# A minibinder against QueE from Hyperthermus butylicus

The target was 7-carboxy-7-deazaguanine synthase (QueE) from Hyperthermus butylicus. Its site consisted mostly of loops, with some helical surface, and mixed leucines and prolines with charged side chains.

Target sequence: MSRSARRKTSALNTVLRVVEVFASIQGEGPFTGTYSVFVRLAGCNLRCPFCDTRYAWSLEAGKPLGVEELVEEIARYEPSLVVITGGEPLLQRHPLNSLVEGLESLGLRVQLETNGILPAPARDEQLWRVYHVVSPKDVPVRVPGAKLHPSWVDYARATGRAWFKFLVANEQHVREVAEYVAKLGIPRSRVYIMPLTPEKLDMKELLELHSRIASLAVKWRLNFSPRLHLLVQLP

The starting minibinder, 88 residues long: SDEFKKRFEEVVRKMEELIRRYEETGDEKYLEEALRLAEEAVRLARESGDPELISEALNLLAIVLFWLGRFEEADRVLEEAMKIWEEH

The predicted pose of the binder on its target:
């Protein structure tokens, strides 16, 4: 019997590789401002130059935690939202579906953050019922290999539970996003543009960048996402 | 060129089907077959010389390697994809 079959059984049922669990405010996207517990899963299928969570790239960065134990830990925070992020959470898809089931059984609201390379949830997955913020990395930032899976557009259309968030630095980037989402048939109401923040901005520069990108969102009739946690200096 | 792109897309589609079957059954044999197809996709992409196709194929290979538990290989494949991009 192959070693892979035994590993598969263990991973599917009970265990996630988790980098960190912490309480904060959701600083980005449609749920900005919500008291949240963040669950950062290990492993990513991209190596984005601008990534601010590089410590989560390797699956070995995660501590193995049982799903039931993780649900109990999350519940103790009494969150208004559970944000599952990472790395790329969909690399751990099977135990993630188990986590979502446990969280939903307690009435907890769940949002997933994904780069959208792996397919959207199927109808029979627990992930089908949660909210998703999809951050494509092929446009405008052009990360190699970061092609958005087309099922995310179909999922968003079918369920109304997905939004698309794009990092932008200037108006040319916003134009590229507008062309991209129009080509894919993604309505403006589901699109957020968010500042691409360099690592070493002071507060004045951060506010100026937010102001510029927010003005572009108004001009192009797109939603604006802050990076609110950076502005208020929370994790 | 069109025929190559068509073959590449067919390989990718078959690999996505195998991944779905793995997700449904938990049977590692589907991942092992997906690995073969991902390696074929990389060979096809390299023959094309197209850096974007090469990077896409390497990303797909990394995903399968992650699911097989071959993390160090997946990391090396992702580093190669970034290196190719930086050169173009």
């Amino acid at each position: 019997m192959s070693r892979s079959a035994r590993r598969k059984t263990s991973a599917l049922n009970t265990v996630l590789r988790v980098v960190e669990v912490f309480a904060s405010i959701q600083g980005e996207g449609p749920f900005t401002g919500t008291y949240s517990v963040f669950v950062r899963l290990a492993g990513c299928n991209l190596r984005c130059p601008f990534c601010d969570t590089r410590y989560a790239w390797s699956l070995e960065a995660g501590k193995p935690l049982g799903v039931e134990e993780l649900v109990e830990e999350i519940a103790r925070y009494e969150p208004s939202l559970v944000v599952i992020t990472g790395g790329e959470p969909l690399l751990q898809r099977h135990p993630l579906n188990s986590l979502v089931e446990g969280l939903e059984s307690l009435g907890l609201r769940v949002q997933l953050e994904t780069n959208g390379i792996l397919p959207a949830p199927a109808r029979d997955e627990q992930l089908w019922r949660v909210y998703h913020v999809v951050s494509p990395k092929d446009v405008p930032v052009r990360v190699p290999g970061a092609k958005l899976h087309p099922s995310w557009v179909d999922y968003a259309r079918a369920t109304g539970r997905a939004w698309f968030k794009f990092l932008v630095a200037n108006e040319q980037h916003v134009r590229e996003v507008a062309e991209y989402v129009a080509k894919l048939g993604i309505p403006r109401s589901r699109v957020y543009i968010m500042p691409l923040t360099p690592e070493k901005l002071d507060m004045k520069e951060l506010l100026e960048l937010h102001s510029r990108i927010a003005s572009l969102a108004v001009k192009w009739r797109l939603n604006f996402s802050p990076r609110l946690h950076l502005l208020v200096q929370l994790p | 060129s069109d025929e190559f792109k068509k073959r590449f897309e067919e390989v990718v589609r078959k690999m996505e089907e195998l991944i779905r079957r793995y997700e449904e059954t938990g049977d590692e044999k589907y991942l092992e077959e997906a690995l073969r197809l991902a390696e074929e996709a990389v060979r096809l992409a390299r023959e094309s010389g197209d850096p974007e196709l090469i990077s896409e194929a390497l990303n797909l290979l990394a995903i399968v390697l992650f699911w097989l538990g071959r993390f160090e290989e997946a990391d090396r494949v992702l580093e190669e994809a970034m290196k190719i991009w930086e050169e173009h």

All structures and binding effects here were computed with a model rather than measured. A script chose the mutations, building each candidate on the best design so far, the incumbent.

## Helix 3

The first candidate, N59Y, was evaluated for its effect on binding, and the prediction was unfavorable. The binder's N59 had only grazed target N45, L46 and G145, yet with tyrosine there the binder could not be placed with confidence. Perhaps the space between those loops was too narrow for a ring.

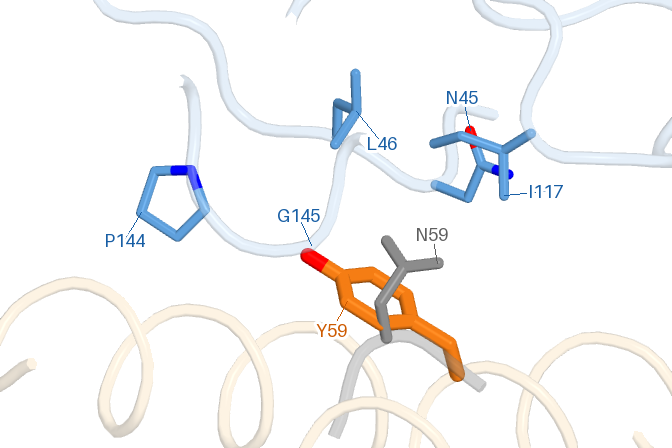
N59Y near target N45, L46 and G145, with the old side chain gray, the new one orange and target residues blue. Here and below, any dashes link polar atoms that lie close in one sampled model; only those that persist from model to model count as bonds in the text.

With E52W/W67L, the binder was predicted to grip the target about as tightly as the incumbent. Binder position 52, previously without a lasting contact, now lay against target R142 and P144, while position 67 left target L118 and only brushed L91. A gain and a loss may have cancelled, or neither mattered much. The starting design stayed.

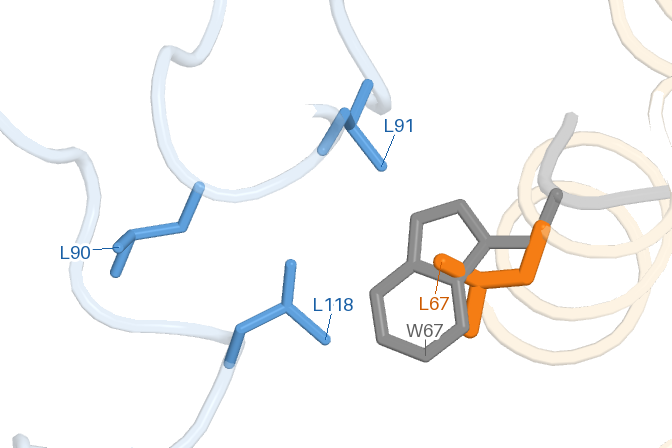
W67L beside target L90, L91 and L118.

## Helix 4 and its neighbors at the target's loops

W67L/M82Y yielded a binder expected to grip more firmly, and both mutations were carried forward. The contacts did not explain this: binder position 67 lost target L118, and Y82 kept only target R47, where methionine had also reached P49 and P144. Neither mutation could be credited alone.

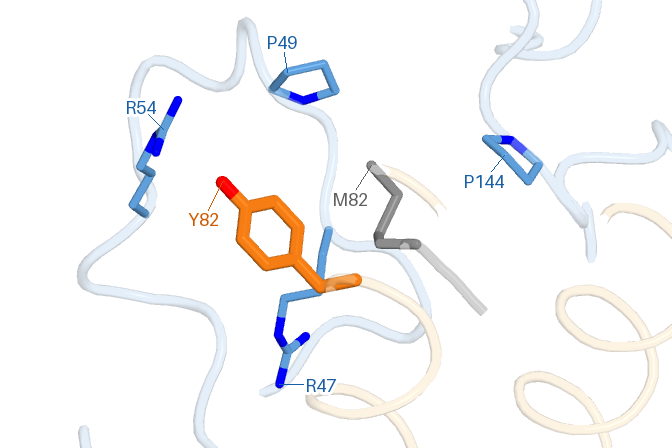
M82Y with target R47, P49 and P144.

For Y82W, the computed call was favorable, making it the incumbent. The tryptophan rested on target R47, P49 and P144 and hydrogen-bonded to the R47 backbone. An indole offers a broad face for prolines and an NH for a carbonyl, which plausibly suited these loops. Elsewhere, binder E16 gained a hydrogen bond to target H149, binder E23 engaged target R93 and H94, and binder E72 no longer sat near the like charge of target E60.

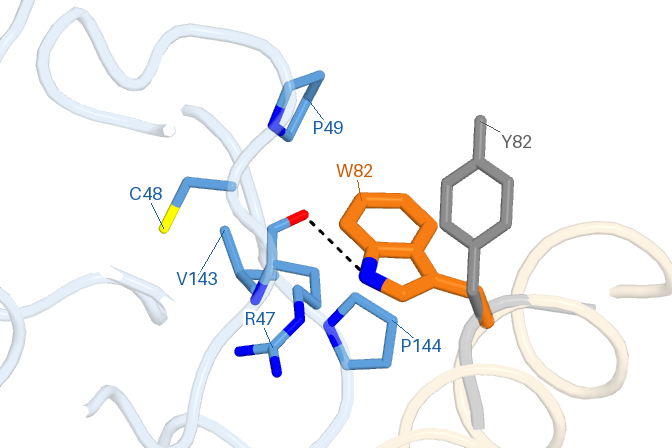
Y82W with target R47, P49 and P144, the old binder superposed on the new pose.

Once L68K/W82M was made, the predicted grip loosened slightly, and the incumbent stood. Neither leucine nor lysine at binder position 68 touched the target steadily. Methionine at 82 kept target P49 and P144 but gave up both the packing and the hydrogen bond at R47, a possible source of the small loss.

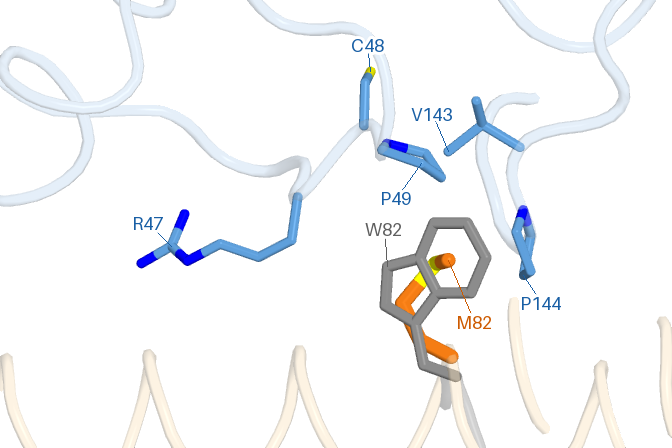
W82M beside target R47, P49 and P144.

F71L/W82M gave a binder modelled to hold less firmly than the incumbent, and was dropped. The binder's L71 still met target L59, as phenylalanine had, and its M82 covered target R47, P49 and P144 without the backbone hydrogen bond. Binder E23 also traded its backbone hydrogen bond to target H94 for packing. The lost bonds or the smaller side chains may have been responsible.

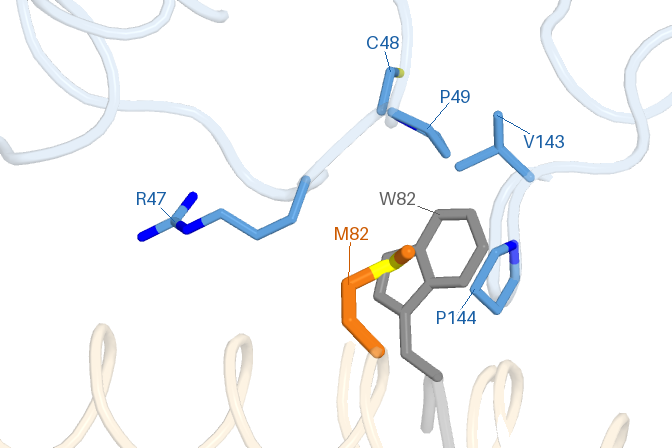
W82M among target R47, C48, P49 and P144.

The prediction for E56D/W82M was strongly unfavorable, and it too was discarded. Binder E56 had formed a salt bridge with target K147; the shorter aspartate instead lay against target G145 and bonded to its backbone. Binder position 82 retained only target R47. The whole pose shifted, bringing binder Y22 onto target T9 and breaking the bond from binder E16 to target H149. Losing the reach to the lysine may have compounded the loss of the indole.

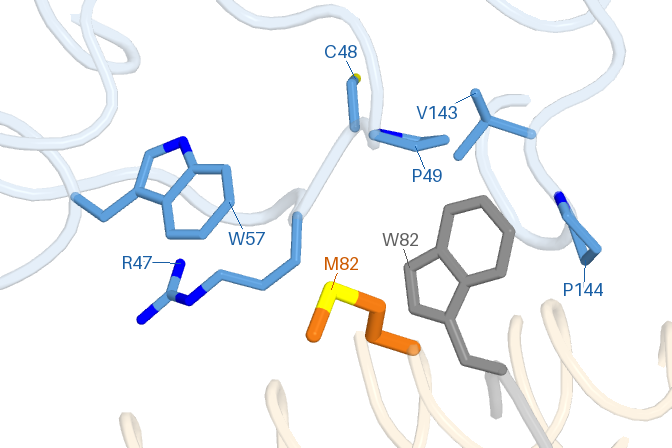
W82M with target R47, P49, W57 and P144.

With F66W/W82M, the binder was expected to grip far more loosely, so the incumbent remained. Binder F66 had nestled against target G43 and L91, but no reliable placement emerged for the mutant. Since other candidates had docked with methionine at 82, the likelier problem was an indole too bulky for position 66.

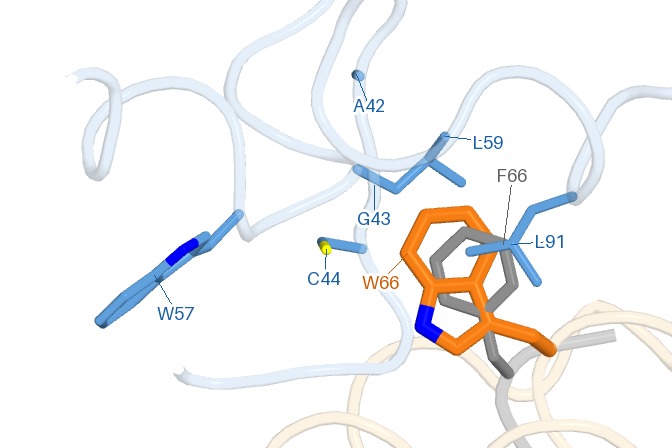
F66W near target G43, L59 and L91.

## Helix 1 and the proline contacts

R13E/E16Y/W82M yielded a slightly firmer predicted grip and became the incumbent. Binder position 13 had no steady contact before or after. Where E16 had hydrogen-bonded to target H149, the binder's Y16 lay against target P119 and H149 and bonded to the I117 backbone. Binder M82 kept target R47 and P144 without tryptophan's hydrogen bond, while binder W85 picked up target P49 and a bond to the R142 backbone. Together, these gains may have outweighed the loss at 82.

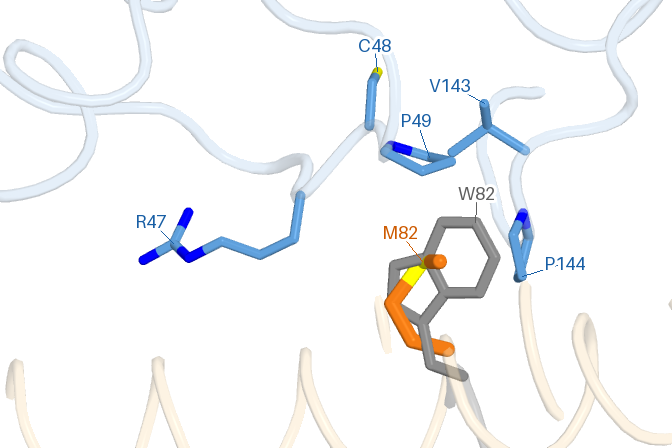
W82M alongside target R47, P49, V143 and P144.

E13R/Y16E/W85F received a neutral computed call and was not kept. Binder position 13 remained unengaged, and position 16 went back to hydrogen-bonding with target H149. The binder's F85 touched only target P144, where tryptophan had also covered P49, R142 and V143. New hydrogen bonds from the backbone of binder E24 and T25 to target R6 may have compensated; either way, neither Y16 nor W85 appeared indispensable.

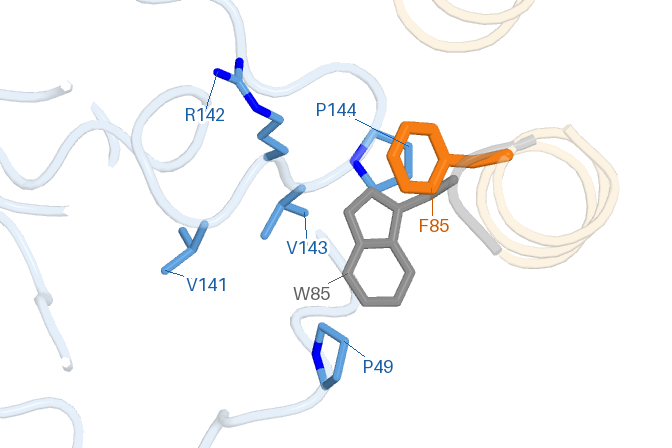
W85F with target P49, R142, V143 and P144.

Once E13R/Y16E/S55D was made, the modelled grip was far looser, and the incumbent stayed. Binder R13 again made no steady contact, and E16 scarcely reached target H149. Binder D55 sat on target P144, as serine had, but binder M82 lost that proline, and binder E72 again approached target E60. The same two reversions had been tolerated alongside W85F, so suspicion fell on the aspartate, whose charge would be costly to bury against a proline.

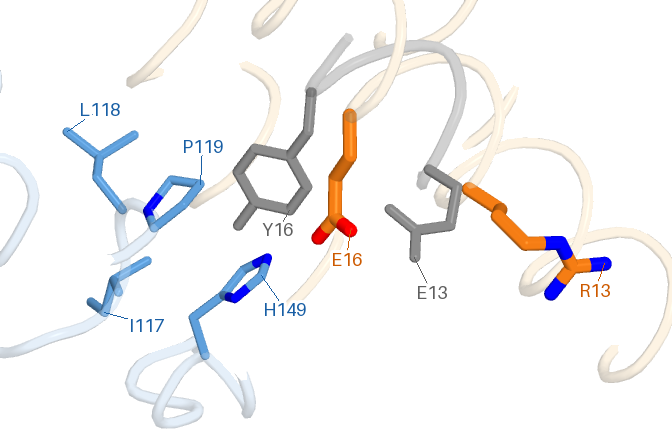
Y16E and E13R, shown with target I117, L118, P119 and H149.

Y16L/F71W/M82W produced a binder predicted to hold slightly less firmly, and was set aside. Binder L16 lost tyrosine's bond to target I117 and only skimmed L118 and H149. Binder W71 reached target R17 as well as L59, while binder W82 met target R47 and P49 without its earlier hydrogen bond. The pose moved, and the salt bridge from binder D75 to target R47 broke. The value of tryptophan at 82 thus seemed to depend on its surroundings.

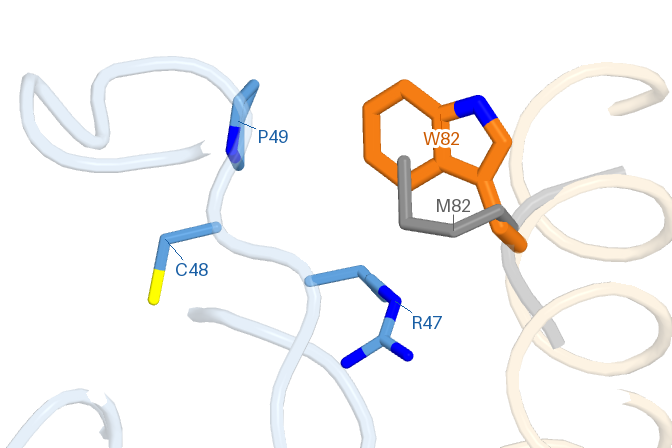
M82W with target R47, C48 and P49, the old binder superposed on the new pose.

## Helices 3 and 4 around target N45

For F66I/F71L, the predicted effect on binding was strongly favorable, and the pair was carried forward. Binder F66 had touched target G43, L59 and L91; isoleucine kept L91 and met N45. Binder L71 retained target L59 and added E60, and binder L67 settled onto target L91. Replacing both rings with smaller aliphatic side chains may have let the helices seat more snugly. F71L had earlier appeared in a losing candidate and F66I was never tried alone, so the credit belonged to the pair.

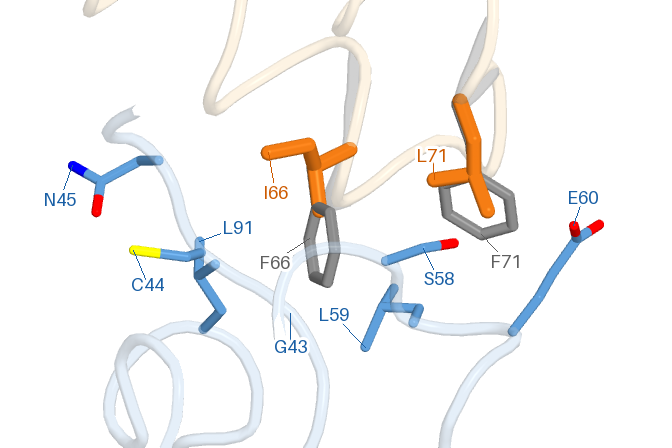
F66I and F71L with target G43, N45, L59, E60 and L91.

With M82V, the binder was expected to grip about as tightly as the incumbent, and methionine stayed. Valine touched target R47 instead of P49 and P144. Binder R20 gained a salt bridge to target E125, while binder Y16 and L67 lost target L118 and L91, respectively. In this setting, position 82 apparently did not need a long side chain.

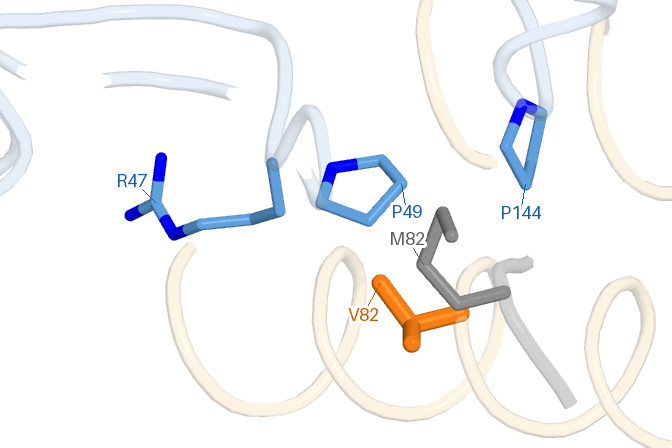
M82V beside target R47, P49 and P144.

N59S/M82Y yielded a weaker computed grip and was rejected. In the incumbent, binder N59 hydrogen-bonded to both the backbone and the side chain of target N45; serine, probably too short, kept only the contact with target G145. Binder Y82 merely grazed target R47 and P49, losing methionine's packing on the prolines, and binder E23 lost its salt bridge to target R93. Tyrosine at 82 had once been part of an improvement, which pointed toward N59S without isolating it.

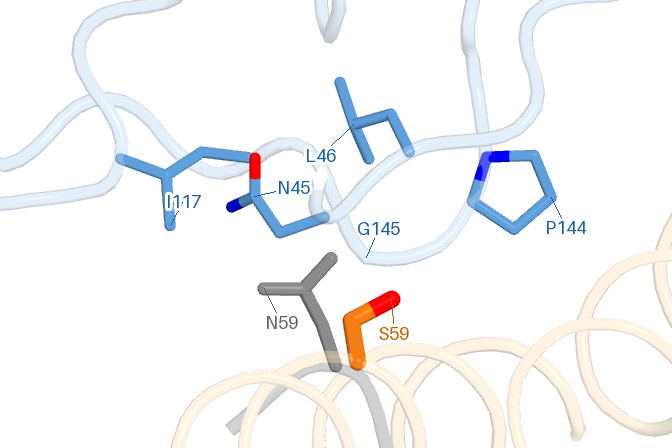
N59S near target N45, L46 and G145.

## The whole interface

The best design was the one reached with F66I/F71L. It differed from the start by R13E/E16Y/F66I/W67L/F71L and was predicted to bind far better, with a confidently modelled interface.

Final sequence: SDEFKKRFEEVVEKMYELIRRYEETGDEKYLEEALRLAEEAVRLARESGDPELISEALNLLAIVLILLGRLEEADRVLEEAMKIWEEH

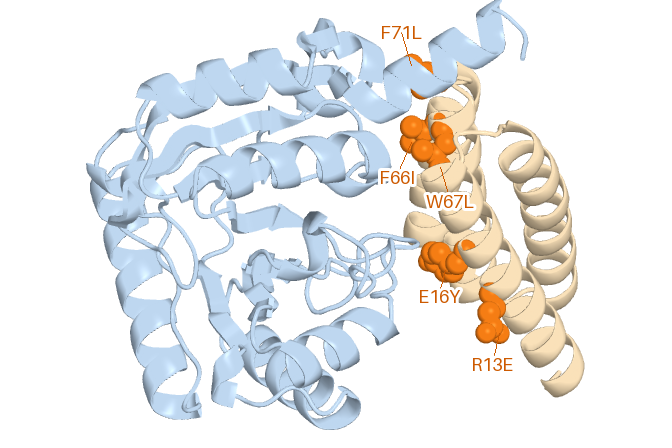
The final complex, with the target pale blue, the binder pale orange and side chains that differ from the start as orange spheres.

The predictions favored medium-sized aliphatic side chains at binder positions 66, 67 and 71, against target N45, L91 and L59, beside the unchanged binder I63. They also favored asparagine at binder position 59, bonding to target N45, and keeping serine at 55 and glutamate at 56, facing target P144 and K147. Salt bridges from binder E23 and D75 to target R93 and R47 completed the polar contacts, though those positions were never varied.

Other positions were more forgiving. Binder Y16 fitted target I117, P119 and H149, and binder W85 fitted target R142 and P144, but one candidate replaced both at no predicted cost. Binder position 82 accepted tryptophan, methionine or valine near target R47 and the prolines, depending on context.

The predictions argued against tyrosine at binder position 59 and, less certainly because other mutations accompanied them, against serine at 59, tryptophan at 66 and aspartate at 55 or 56.